User: A tyrosine stands out on a strand at this site on my target, a bacterial ADP-ribose diphosphatase. How does my nanobody meet it?

Target: MAKLKKPEILATNTVAQSKLFTIESLDLRFSNGEERTYERMKPSGRHAVLIVPVTKQGDLLMVREYAAGTDRYELGFPKGLIDPGESAEQAAQRELKEEIGFGANSMVALKEVVLAPSYFSSGMTLFIAQELYPETLQGDEPEPLQLVRWPLLQADDLLTHLDFSEARSITALMLAQRYLAQVAK

Starting nanobody: QWQLVESGGGLVQAGGSLRLSCTASGFTVSTESLGWYRQTAGNEREWVALIFESGGPKYADSVKGRFTISRDNAKNTVYLQMNSLKPEDTAVYYCTAIPDGRLDPDDRLYWGQGTPVTVSS

Reply: All structures and binding outcomes here are computed predictions, not measurements. Numbering is sequential along each chain, with no antibody scheme.

That tyrosine, target Y133, lies against the binder's framework W47, CDR2 residues L50, F52 and K58, and CDR3 residue I98. Nearby, target K56 forms salt bridges with binder E32 and E53.

User: What happens with F52->Y and L109->W in the binder?

Reply: F52 rests against target N105, E131 and Y133, and L109 in CDR3 against target P134. This mutant is expected to be a weaker binder than the start, which remains the incumbent. It has no reliable pose, so crowding by either larger side chain is only a guess.

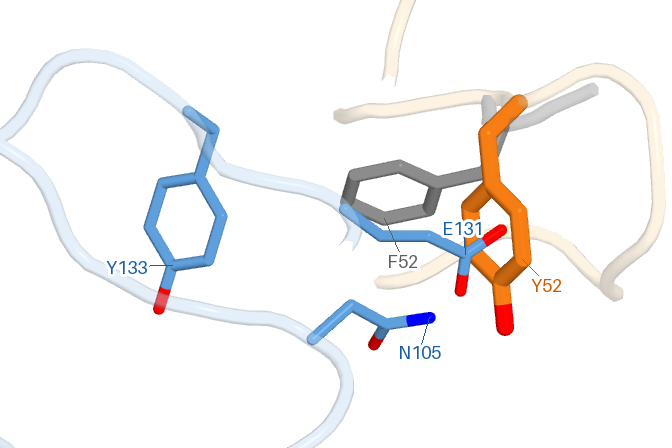
F52->Y is overlaid on the earlier pose, with the old side chain gray, the new one orange, and target N105, E131 and Y133 blue. Here and below, any dashes link polar atoms that lie close in one sampled model; the description keeps to bonds found in a majority of the models.

User: And P57->T?

Reply: P57 in CDR2 has no lasting contact with the target. Predicted affinity increases greatly, and this mutant becomes the incumbent. T57 only grazes target N105, but binder K58 now packs against that residue, while binder L103 loses target R149. Removing proline's backbone constraint may let CDR2 settle better.

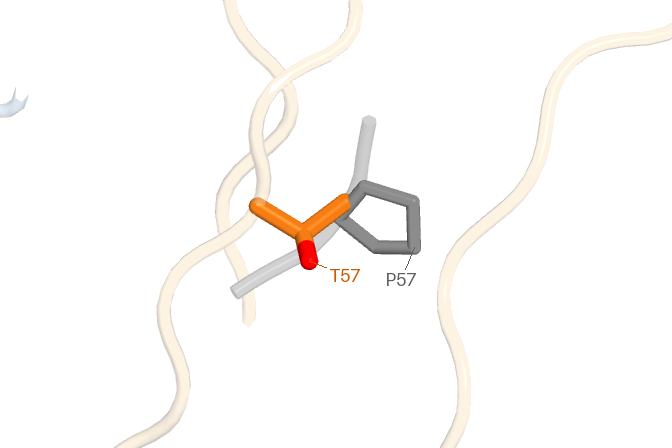
P57->T is shown with no target residue near enough to draw.

User: What about G56->S?

Reply: G56 in CDR2 brushes target N105. The substitution is expected to hurt and is dropped. Serine lightly touches target N105 and E131, while binder S54 loses its backbone hydrogen bond to E131, and binder W47 shifts its hydrogen bond from target P134 to E135. A side chain here may disturb the turn.

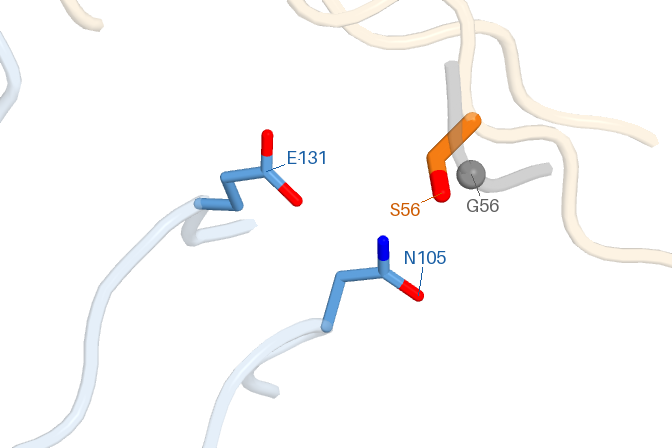
G56->S is shown beside target N105 and E131.

User: And G56->A?

Reply: This replaces the same glycine beside target N105. Predicted affinity decreases, so glycine stays. Alanine still skims N105, but binder K58 trades its packing there for a hydrogen bond to target Y133. Both results suggest that the turn favors glycine's backbone freedom.

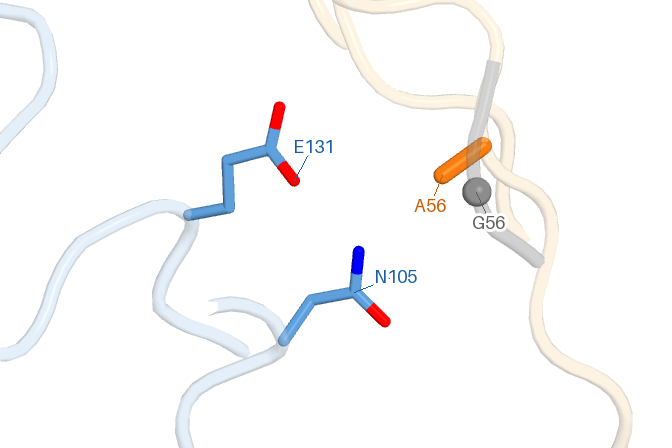
G56->A is shown beside target N105 and E131.

User: How does R102->K fare?

Reply: R102 in CDR3 lies against target L147. Predicted affinity is essentially unchanged, and the incumbent stands. Lysine only brushes target Q57 and F102, suggesting that arginine's packing contributes little.

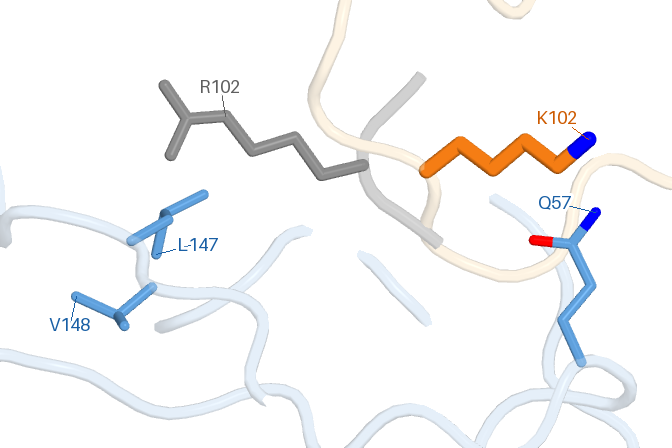
R102->K appears with target Q57, L147 and V148.

User: What does I98->F do?

Reply: I98 sits against target Y133. The mutant is expected to be a weaker binder and is set aside. Phenylalanine reaches both Y133 and P134 of the target, and binder Y37 gains a hydrogen bond to the P134 backbone, but CDR2 loses contacts with target N105 and E131. The larger ring may displace the neighboring interface.

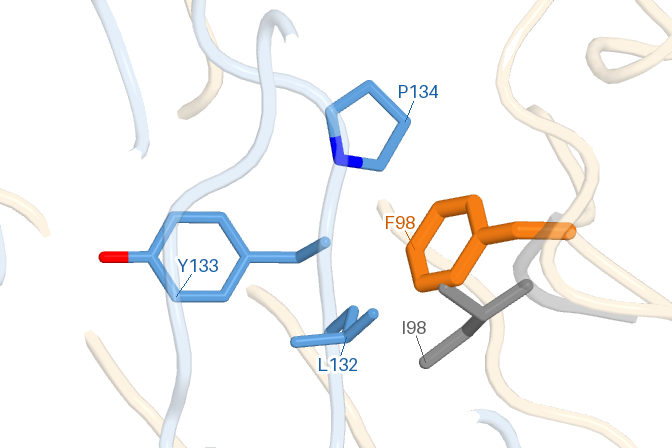
I98->F appears with target L132, Y133 and P134.

User: And I98->K?

Reply: This replaces the same isoleucine on target Y133. Predicted affinity decreases sharply, so isoleucine stays. No dependable pose emerges, but burying a charge in a hydrophobic contact is a plausible cost.

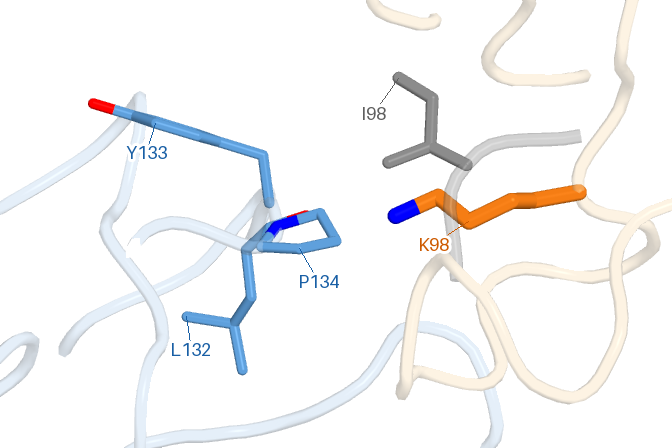
I98->K is overlaid on the earlier pose beside target L132, Y133 and P134.

User: What about K58->N with D100->F?

Reply: K58 touches target N105 and Y133. D100 in CDR3 nestles against target T55 and L132 and hydrogen-bonds to the backbone of target K56. The pair is expected to hurt greatly and is dropped. The pose is uncertain. Phenylalanine's side chain cannot make that hydrogen bond, though either substitution could be responsible.

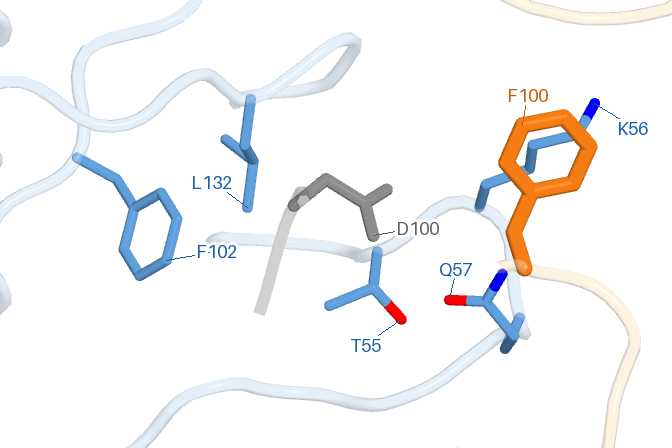
D100->F is overlaid on the earlier pose among target T55, K56, Q57, F102 and L132.

User: And D100->T alone?

Reply: The aspartate again starts against target T55, L132 and the K56 backbone. This mutant is expected to be a much weaker binder, so D100 stays. Threonine hydrogen-bonds to target Q57 instead of keeping those contacts. Aspartate's shape and hydrogen-bond acceptors probably suit this backbone better.

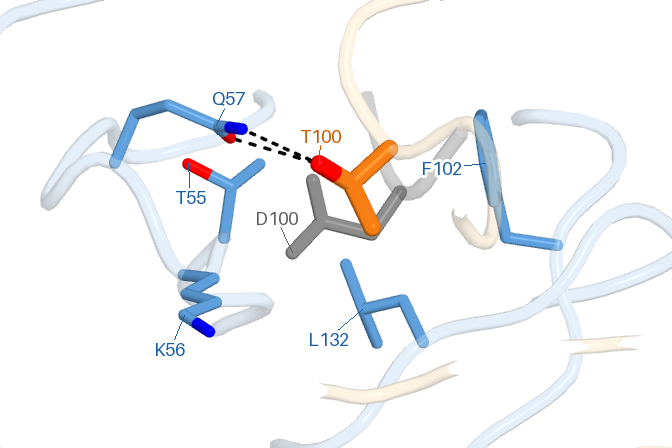
D100->T is shown among target T55, K56, Q57, F102 and L132.

User: How about E53->D?

Reply: E53 in CDR2 forms a salt bridge with target K56. Predicted affinity decreases steeply, and glutamate is retained. Aspartate keeps the bridge but sits near the like charge of target E131, and binder S54 loses its backbone bond to that residue. Glutamate's extra length may reach the lysine while avoiding repulsion.

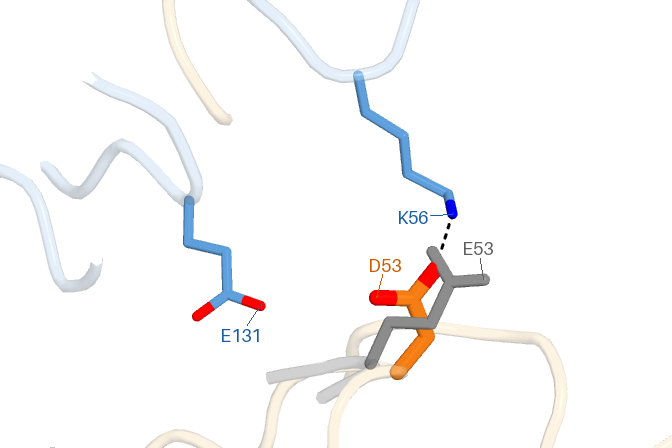
E53->D appears with target K56 and E131.

User: What does G101->V do?

Reply: Binder G101 in CDR3 skims target T55, L61 and F102. The substitution is expected to hurt and is not kept. Valine packs against target T55 and R149, so the contacts do not explain the loss. A branched residue may strain the loop.

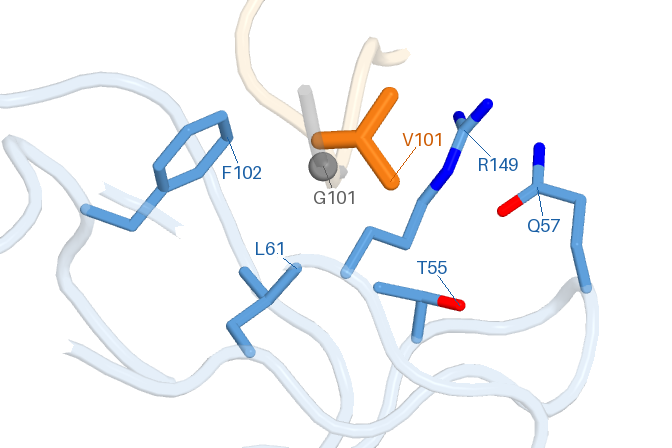
G101->V is shown among target T55, Q57, L61, F102 and R149.

User: And D100->P with R102->E?

Reply: D100 holds target T55, L132 and the K56 backbone, while R102 touches target L147. A much weaker binder is expected, leaving the incumbent in place. Proline meets target P134, and glutamate forms a salt bridge with target R149, but binder E53 now lies near the negative target E131. Losing aspartate is a likely cost, given D100->T, although the effects here cannot be separated.

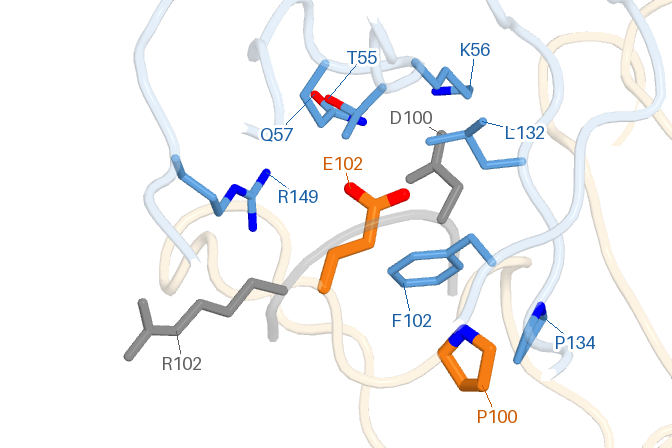
D100->P and R102->E appear with target residues including T55, K56, L132, P134 and R149.

User: What about S33->D with P99->F?

Reply: S33 in CDR1 makes no consistent target contact, and P99 in CDR3 rests on target P134. Predicted affinity increases, and both join P57->T in the incumbent. D33 packs against target K56, whereas F99 has no stable target partner. Binder I98 gains target P134, and binder D100 gains target F102. An acid beside the lysine may help, as may freeing CDR3 from proline, but neither is tested alone.

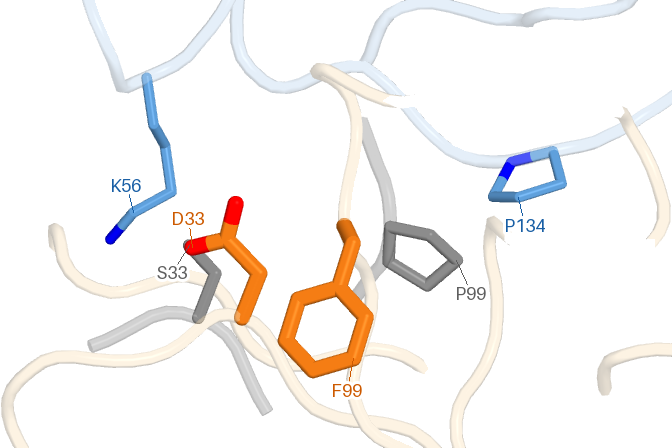
S33->D and P99->F appear with target K56 and P134.

User: How do K58->H and L103->V fare together?

Reply: K58 lies along target N105 and Y133, and L103 in CDR3 along target L147 and R149. The pair is expected to hurt severely, so neither is kept. There is no trustworthy pose. Shorter side chains might fail to reach either patch, but their separate roles are unresolved.

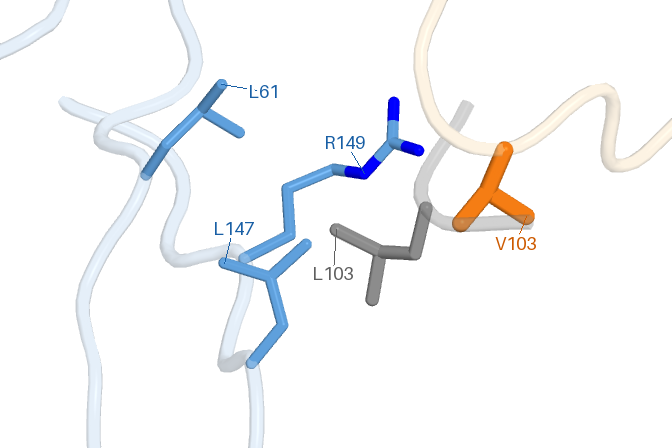
L103->V is shown near target L61, L147 and R149.

User: And R102->G?

Reply: In the current incumbent, R102 only grazes target F102 and R149. This mutant is expected to be a stronger binder and becomes the incumbent. Glycine still brushes target F102, and binder D100 adds packing against target K56. Since lysine makes little difference here, the gain may come from shedding a long side chain or loosening the backbone.

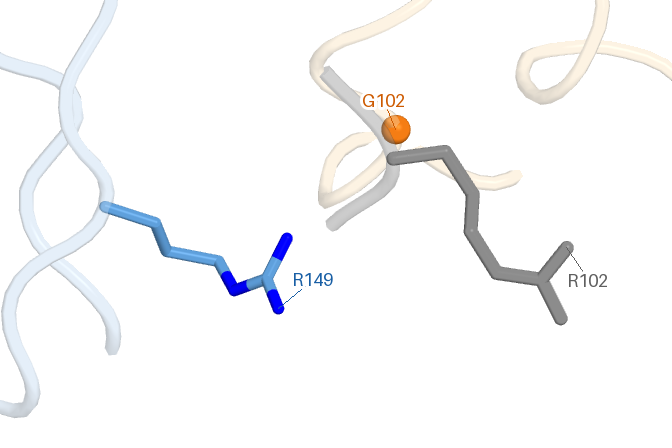
R102->G is shown near target R149.

User: What does T31->L do?

Reply: T31 in CDR1 hydrogen-bonds to target K56 through its own backbone. Predicted affinity stays about level, and threonine is retained. Leucine makes the same backbone bond, which probably explains the tolerance.

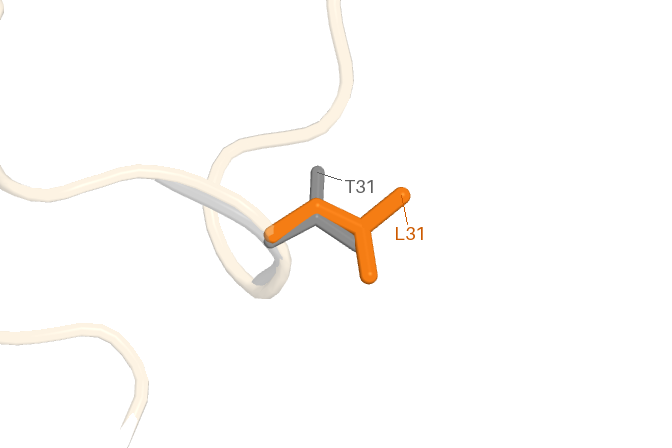
T31->L is shown with no target residue near enough to draw.

User: And L103->W?

Reply: L103 rests against target L147 and R149. Predicted affinity decreases greatly, so leucine stays. Tryptophan keeps both and adds target V148, and binder G101 gains a backbone hydrogen bond to target Q57. However, binder D33 loses target K56, and binder D100 loses target L132. The bulky ring may lever those acids out of position.

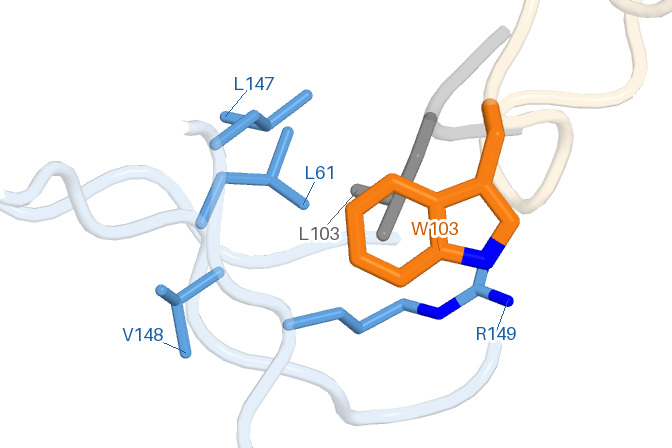
L103->W appears with target L61, L147, V148 and R149.

User: What about G56->H with R108->I?

Reply: G56 brushes target N105. R108 in CDR3 hydrogen-bonds to the backbone of target I100 and G101 and lies against target F102 and P134. The mutant is expected to be a far weaker binder and is dropped. No reliable pose is available. Isoleucine cannot replace arginine's hydrogen bonds, and the other G56 substitutions are also predicted to hurt, so both changes may contribute.

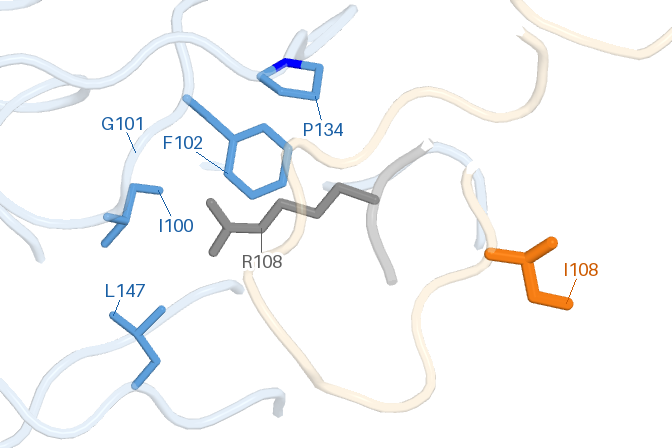
R108->I is overlaid on the earlier pose beside target I100, G101, F102, P134 and L147.

User: Which design comes out best overall?

Reply: The incumbent carrying S33->D, P57->T, P99->F and R102->G does. It is expected to be a much stronger binder than the start, and its interface is predicted with confidence.

Final nanobody: QWQLVESGGGLVQAGGSLRLSCTASGFTVSTEDLGWYRQTAGNEREWVALIFESGGTKYADSVKGRFTISRDNAKNTVYLQMNSLKPEDTAVYYCTAIFDGGLDPDDRLYWGQGTPVTVSS

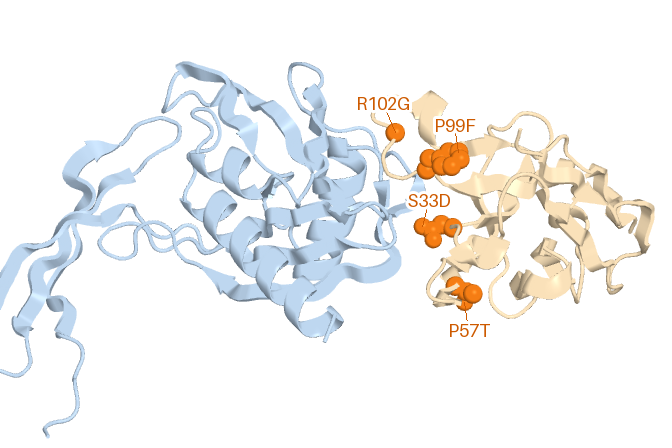
The whole final complex shows the target in pale blue and the binder in pale orange, with side chains that differ from the start as orange spheres.

User: What does this target want from a binder?

Reply: The predictions favor a snug cradle for target Y133, built from binder W47, L50, F52, the long chain of K58, and I98, where isoleucine is preferred to a ring or a charge. Around target K56 they favor well-placed binder acids: aspartate at 100 for the backbone, glutamate at 53 for the salt bridge, and possibly aspartate at 33. Binder L103 offers a medium-sized hydrophobic side chain to target L147 and R149, while binder R108 donates hydrogen bonds to the target backbone, though it is never changed alone.

Loop shape also appears to matter: the predictions favor glycine at binder positions 56, 101 and 102, and threonine over proline at 57. They disfavor extra bulk at binder 98 or 103, a shortened acid near target E131, and new contacts gained at the expense of those around target K56 and N105.